Side-chain requirements for a nanobody directed at a polyketide cyclase

The starting design is a nanobody that lies across a helix and several neighbouring loops of a polyketide cyclase from Pseudomonadota. All structures are models, and every gain, loss or retention of binding is assessed by computation rather than measured.

Target: MGNMNLKIQRDFDFPIARVWDVLGDFGNIGWGAPGIQVDQIGTGPGMTRRLHMPGMEPIDEVLEAIDHSARRFSYTIPRGMPMPITNYRAEVELESLGDDRCRVHWGAVGDATGDFTGEQAAEILNGAYAQMLDALNAHLSQG

Starting design: QVQLQESGGGLVQAGGSLRLSCAASGNISLSYDMGWYRQAPGKEREFVAAIYYKGLIEYADSVKGRFTISRDNAKNTVYLQMNSLKPEDTAVYYCASLVFFYWGQGTQVTVSS

Modelled complex:
């Protein structure tokens, strides 16, 4: 089985509290999925953000754990994962870089599917993370 | 509004070829993970092909060897070259951003026997 392991970081020129207000609101992913209907099912650990895909089964992203004081959460994607990865588990954690800056740490593990190696699956996921972090920066820059 | 727009569909004889194009309006870069899906009447939308960040490519088994996905980053455009078309390929074809989950309106491909 091709184990996939990714860990990236990106610095943001925004106070950590502002970034956490966005990322820590797990059910509100509209900044990163603007073209799709998202339903929140439940609250707190175990809750699902369900991304409705026209004409196909939804993508379910499930909050595993969240610690608002540590500004860390973890989640899984048990259904509808759009990339060649199974058993996906990810963790997001914020680090203060002073009053007006912070660092987002984003890591994941899983198993590569299809003809991909774990390294190739990590490259694919890195692209998805890069795109999401660009969207986060654009969102924060507007307000 | 931000949308993906497919073009290049049409009616073609079995064994023929078509080339689909996908362009974006607005500020969507198509240089990240992109895919093509298709939906025949009464069926769920199914995966056809993906071109990932850094250029890795995946195909559904049913199209391997016949379809080729490609991307022109300078034109911000993704393509699906479809060769050796079969009646079973008849569907509406959609391009999608696999991260933002933007979908196009679709382009009809009809393959006559």
């Amino acid at each position: 089985m091709g184990n996939m392991n990714l860990k990236i970081q990106r610095d943001f020129d925004f106070p950590i509290a502002r970034v956490w207000d966005v990322l820590g609101d797990f059910g509100n992913i509209g900044w990163g999925a603007p073209g799709i209907q998202v339903d929140q099912i439940g609250t707190g650990p175990g809750m699902t953000r369900r991304l409705h895909m026209p004409g196909m089964e939804p993508i379910d992203e499930v909050l595993e754990a969240i610690d608002h004081s540590a500004r860390r959460f973890s989640y899984t994607i048990p259904r509808g994962m759009p990339m060649p990865i199974t058993n996906y588990r990810a963790e997001v954690e914020l680090e203060s870089l002073g009053d007006d800056r912070c660092r987002v740490h984003w890591g994941a593990v899983g198993d590569a599917t299809g003809d991909f190696t774990g390294e190739q699956a990590a490259e694919i996921l890195n692209g998805a993370y890069a795109q999401m972090l660009d969207a986060l920066n654009a969102h924060l820059s507007q307000g | 509004q931000v949308q993906l727009q497919e073009s290049g569909g049409g009616l073609v004889q079995a064994g023929g070829s078509l080339r689909l194009s996908c362009a974006a309006s607005g500020n969507i870069s198509l240089s990240y993970d992109m895919g093509w899906y298709r939906q025949a009447p009464g069926k769920e939308r199914e995966f056809v092909a993906a071109i990932y960040y850094k250029g890795l490519i995946e195909y559904a088994d049913s199209v391997k060897g016949r379809f080729t996905i490609s991307r022109d980053n300078a034109k911000n455009t993704v393509y699906l070259q479809m060769n050796s078309l079969k009646p079973e390929d008849t569907a509406v074809y959609y391009c999608a951003s696999l991260v933002f989950f933007y979908w196009g309106q679709g382009t009809q491909v009809t393959v006559s026997s």

Residues are numbered sequentially along each chain, not by an antibody scheme. The binder's CDR3 reaches between the target's Pro34 loop and its Gln131 helix, while CDR2 covers target Phe116 and Ile124. From CDR1, Tyr32 hydrogen-bonds to target Asp134, and framework residues Tyr37, Arg45 and Trp103 gather around target Met56. Each step mutates the binder and is compared with the reference, the best design up to that point.

The first step, p.Phe101Leu, alters a CDR3 residue lodged among target Ile36, Leu51, Met53 and Ile59. The variant's predicted affinity comes out even with the reference, which is retained. Leucine reaches the same partners, although neighbouring CDR3 residues lose touch with target Pro34 and Gly35. This pocket seems to need a hydrophobic occupant but not necessarily a ring.

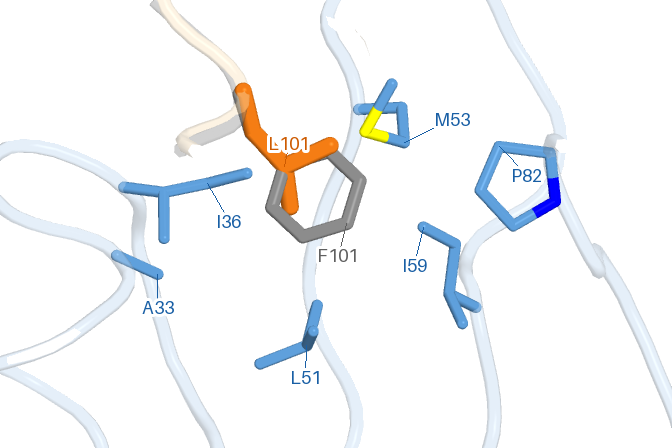
p.Phe101Leu among target Ile36, Leu51, Met53 and Ile59, with the old side chain gray, the new one orange and the target blue. The close-ups each come from a single predicted structure, whose polar contacts are dashed; the discussion ignores those that don't recur across predictions.

The adjacent Phe100 rests on target Pro34, Gln131 and Ala135. If p.Phe100Leu were made, binding would be expected to improve, and this variant becomes the reference. Leucine gives up Ala135 but forms a main-chain hydrogen bond with target Gly35, while binder Asp33 gains contact with target Met83. The smaller side chain may let CDR3 settle closer.

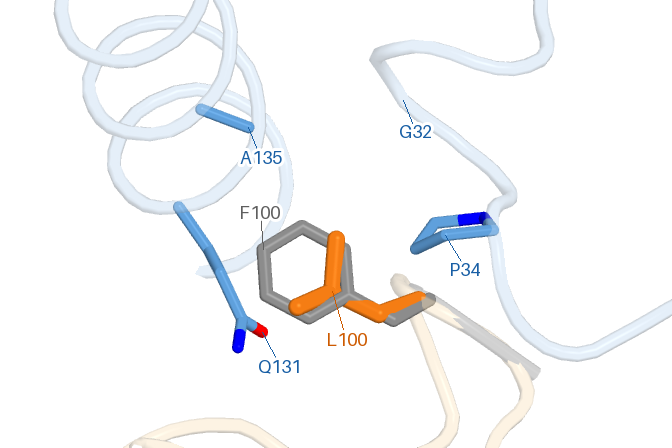
p.Phe100Leu beside target Gly32, Pro34, Gln131 and Ala135.

The pair p.Leu56Ile/p.Leu100Ser changes a CDR2 leucine lying on target Gln120 and Ile124, together with the leucine against target Pro34 and Gln131. After both mutations the nanobody is predicted to bind as before, so neither is kept. Isoleucine adds contacts with target Phe116 and Glu123; serine loses Gln131 but preserves the main-chain bond to Gly35. Both may be harmless, or a gain may offset a loss.

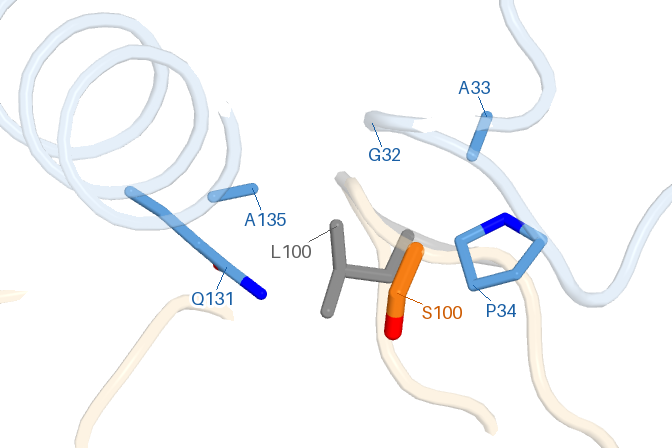
p.Leu100Ser near target Pro34, Gln131 and Ala135.

In CDR2, p.Lys54Asn replaces a lysine that leans on target Glu123. Placed in the reference, it leaves predicted binding where it was and is not adopted. Asparagine keeps the contact and hydrogen-bonds to the glutamate, suggesting that a neutral polar group serves as well here as a positive charge.

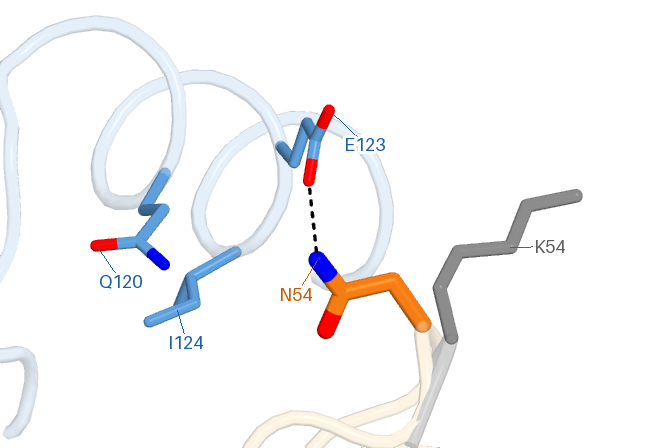
p.Lys54Asn with target Gln120, Glu123 and Ile124.

The mutation p.Leu56Arg returns to the leucine on target Gln120 and Ile124. Predicted binding is severely impaired, and the reference stands. Arginine forms a salt bridge with target Glu123 but leaves Ile124. An exposed ion pair, competing with water, probably cannot repay the loss of nonpolar packing.

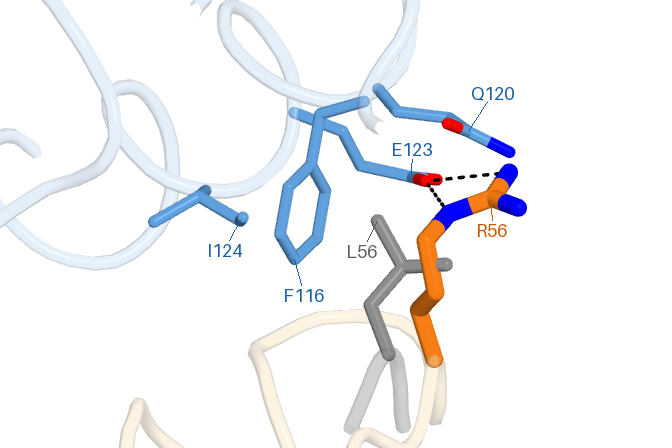
p.Leu56Arg with target Phe116, Gln120, Glu123 and Ile124.

Val99 in CDR3 sits against target Ala128, Gln131 and Met132. Once p.Val99Thr is introduced, the nanobody is predicted to become a tighter binder, and the mutation is carried forward. Threonine retains this packing and adds a hydrogen bond to Gln131, while binder Leu56 picks up target Phe116. The likely advantage is a hydroxyl group supplied with almost no change in shape.

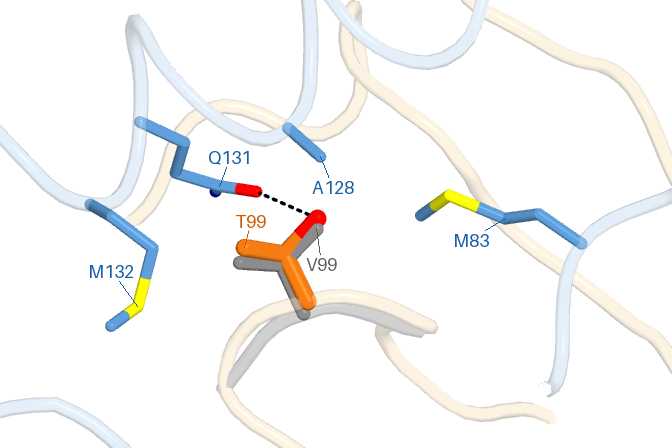
p.Val99Thr against target Ala128, Gln131 and Met132.

In p.Ile28Pro/p.Leu56Trp, one mutated residue only grazes target Gln131, and the other covers target Phe116, Gln120 and Ile124. The computed affinity falls behind that of the reference, and both are dropped. Proline makes no stable contact, and tryptophan lies on Gln120 and Glu123, away from the hydrophobic partners. The binder shifts, and its Tyr32 loses its hold on the helix. Either the bulky indole or a stiffened CDR1 could be responsible.

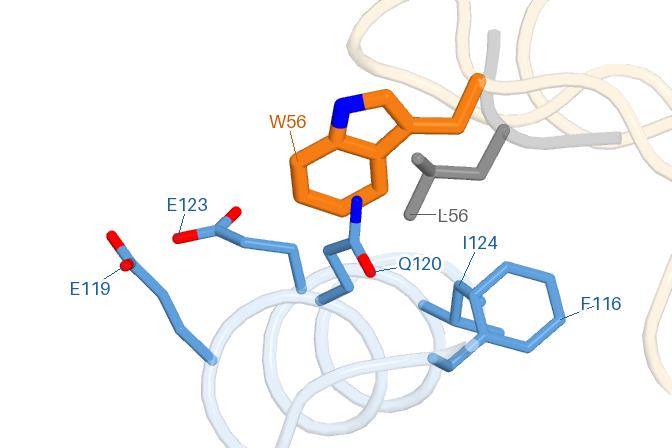
p.Leu56Trp with target Phe116, Gln120, Glu123 and Ile124.

Ser97, at the base of CDR3, only brushes target Gln131. With p.Ser97Tyr, modelled binding is badly compromised, so serine stays. The ring does pack against Gln131, but binder Asp33, Tyr52 and Phe101 lose their respective contacts with target Met83, Pro84 and Pro82. The added bulk may lever the binder off that loop.

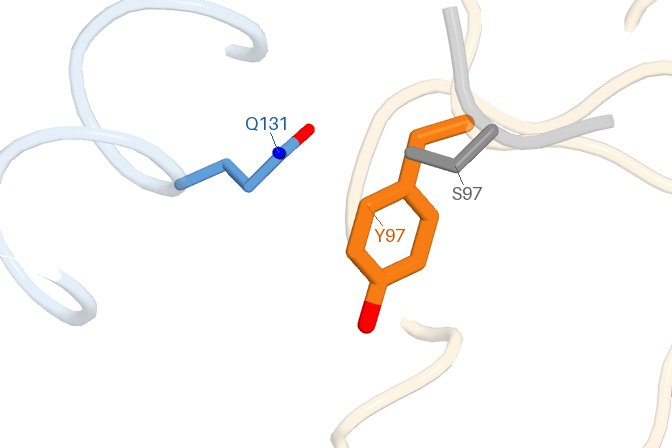
p.Ser97Tyr beside target Gln131.

The CDR1 pair p.Ser31Gly/p.Asp33Asn changes a serine with no consistent target contact and an aspartate lying against target Met83. After these mutations the nanobody is predicted to bind more tightly, and both enter the reference. Glycine also makes no steady contact, whereas asparagine hydrogen-bonds to the main chain of target Ile124. Exchanging a charge near methionine for a neutral hydrogen-bond donor is a plausible benefit, but glycine may contribute through loop conformation, and the two effects are not separated.

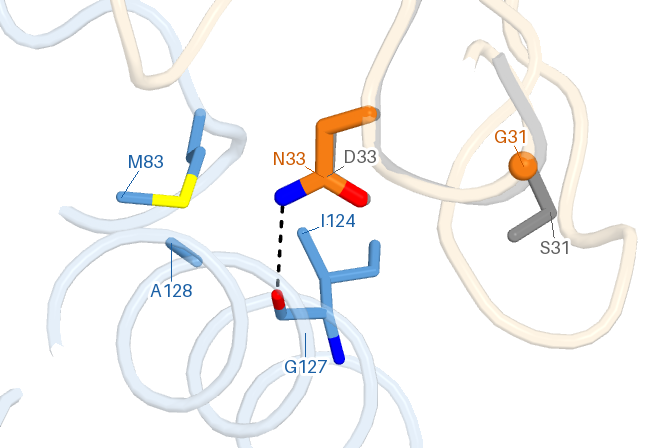
p.Ser31Gly/p.Asp33Asn with target Met83, Ile124, Gly127 and Ala128.

Leu98 of CDR3 makes only marginal contact with target Pro82. Placed in the reference, p.Leu98Tyr shifts predicted binding sharply for the worse and is rejected. Tyrosine is just as marginal against Pro82, while binder Tyr52 comes away from target Pro84 and Phe116. The damage thus appears indirect, perhaps arising from how the larger ring is accommodated within the binder.

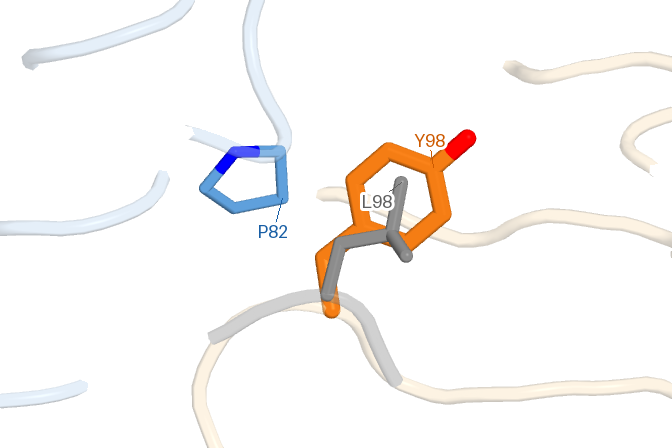
p.Leu98Tyr near target Pro82.

The mutation p.Tyr32Gln removes a ring that lies on target Gly127 and Gln131 and hydrogen-bonds to Asp134. Modelled binding is impaired, and tyrosine is retained. Glutamine keeps the packing partners but not the bond to Asp134, which the longer, rigid tyrosine is presumably better placed to reach.

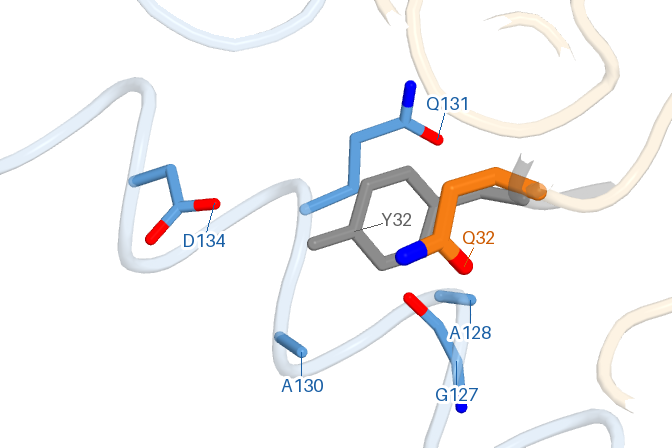
p.Tyr32Gln along target Gly127, Gln131 and Asp134.

Tyr52 in CDR2 packs against target Pro84, Phe116 and Ile124. Once p.Tyr52Asn is introduced, the nanobody is expected to be a much weaker binder, and the variant is discarded. It adopts a different pose, with asparagine against target Met56. A small polar side chain probably cannot anchor CDR2 on the original hydrophobic patch.

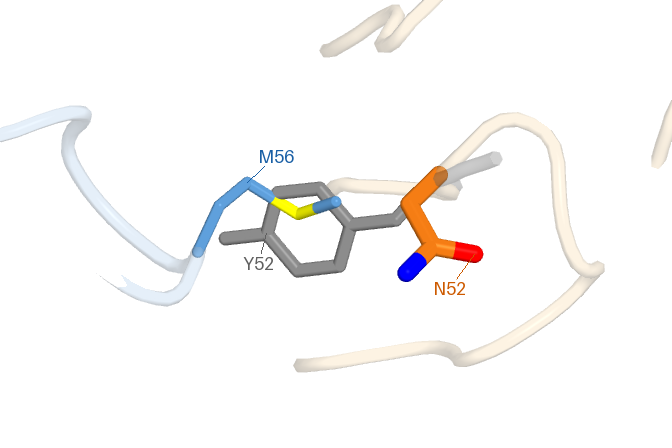
p.Tyr52Asn near target Met56, with the old binder laid onto the new pose.

Next, p.Glu58Pro alters a CDR2 residue that touches target Phe116. Its predicted affinity comes out far behind, leaving the reference unchanged. Proline still touches Phe116, but binder Tyr37 loses target Met56, and binder Arg45 loses its hydrogen bond to the main chain of target Pro54. The local contact does not explain the result; proline may distort the strand leading out of CDR2.

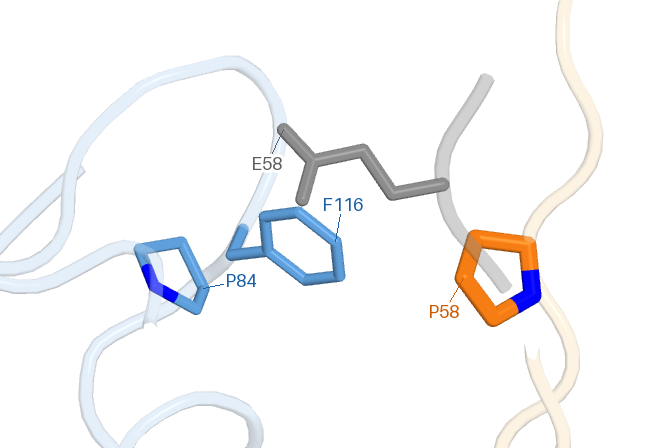
p.Glu58Pro beside target Pro84 and Phe116.

Asn33 supplies the binder's hydrogen bond to the main chain of target Ile124. If p.Asn33Ile were made, binding would be expected to suffer greatly, so asparagine remains. Isoleucine packs against target Met83, as aspartate once did, but cannot form that bond. Of the residues tried here, only asparagine has a side-chain donor, which suggests that this matters more than mere absence of charge.

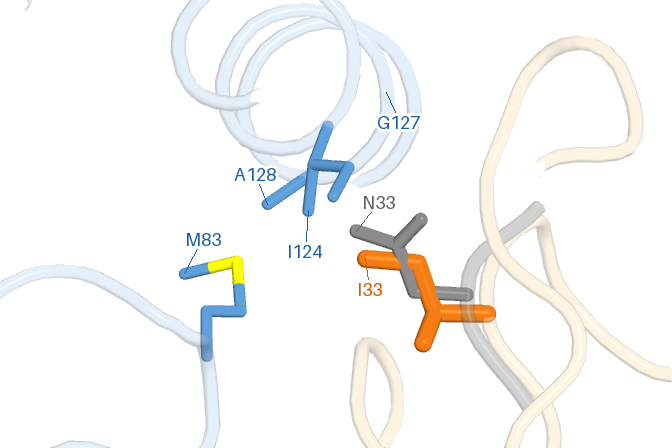
p.Asn33Ile with target Met83, Ile124, Gly127 and Ala128.

The mutation p.Tyr52Val revisits the ring on target Pro84, Phe116 and Ile124. After it, the nanobody is predicted to bind far more loosely, and the variant is set aside. Valine reaches only Ile124. Taken with the asparagine variant, this implies that the site needs a broad side chain and that hydrophobicity alone is insufficient.

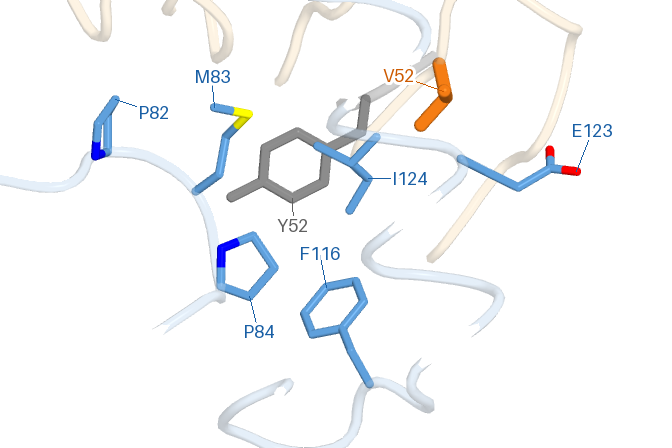
p.Tyr52Val with target Pro84, Phe116 and Ile124.

Tyr102 in CDR3 lies over target Pro34 and Gly35. Placed in the reference, p.Tyr102Val leaves computed binding essentially unchanged and is not carried forward. Valine only skims Pro34, so the packing of this ring apparently contributes little.

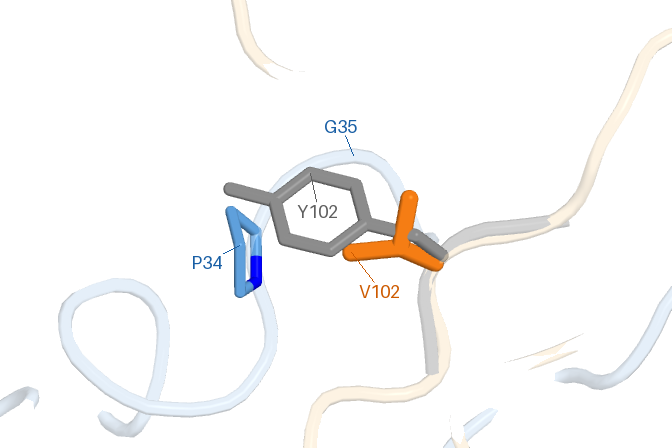
p.Tyr102Val beside target Pro34 and Gly35.

The pair p.Tyr53Lys/p.Thr99Leu replaces a tyrosine on target Glu123 and Gly127, along with the threonine that contacts target Ala128 and Met132 and hydrogen-bonds to Gln131. Predicted binding is heavily impaired, and neither mutation is kept. Lysine lies on target Gly127 and Ala130 without pairing with Glu123, and leucine loses Gln131 altogether. Binder Tyr52 also leaves target Pro84 and Phe116. The lost hydrogen bond may matter, but the cost cannot be assigned to either mutation alone.

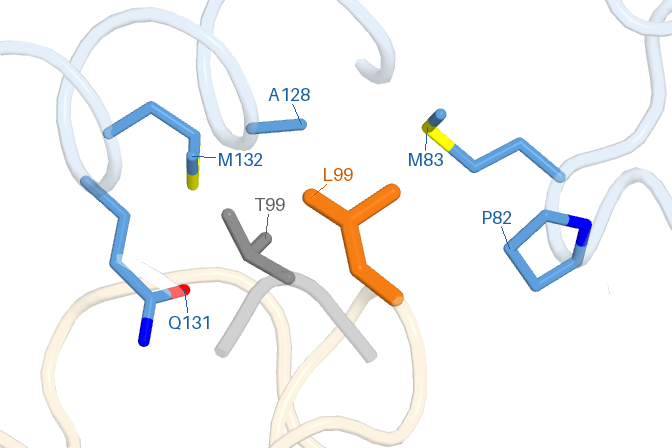
p.Thr99Leu with target Ala128, Gln131 and Met132.

The best design overall is p.Ser31Gly/p.Asp33Asn/p.Val99Thr/p.Phe100Leu. It is predicted to bind far better than the starting design, and its interface is modelled with confidence.

Final design: QVQLQESGGGLVQAGGSLRLSCAASGNISLGYNMGWYRQAPGKEREFVAAIYYKGLIEYADSVKGRFTISRDNAKNTVYLQMNSLKPEDTAVYYCASLTLFYWGQGTQVTVSS

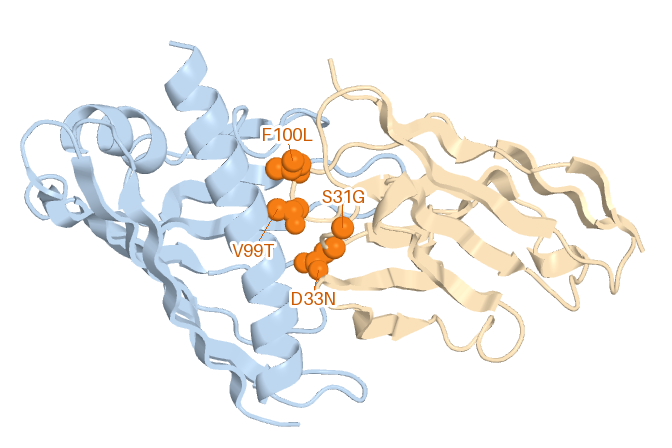
The final complex, with the target pale blue, the binder pale orange and side chains that differ from the start as orange spheres.

The predictions favor a binder that combines hydrophobic anchors with well-placed neutral hydrogen bonds. Position 52 needs a broad ring such as tyrosine over target Pro84, Phe116 and Ile124, supported by a medium aliphatic residue at 56. Position 101 fills the pocket around target Ile36 and Leu51 with either phenylalanine or leucine, while leucine is preferred to phenylalanine at 100. Along the target helix, the favored binder residues are Tyr32 for Asp134, Asn33 for the main chain of Ile124, and Thr99 for Gln131. Positions 54 and 102 appear more tolerant.

The same predictions argue against tyrosine at 97 or 98, proline at 58, arginine at 56, isoleucine at 33 and small side chains at 52. A new contact is unlikely to help this binder if it displaces the packing on the target's Pro82 to Pro84 loop or on Ile124.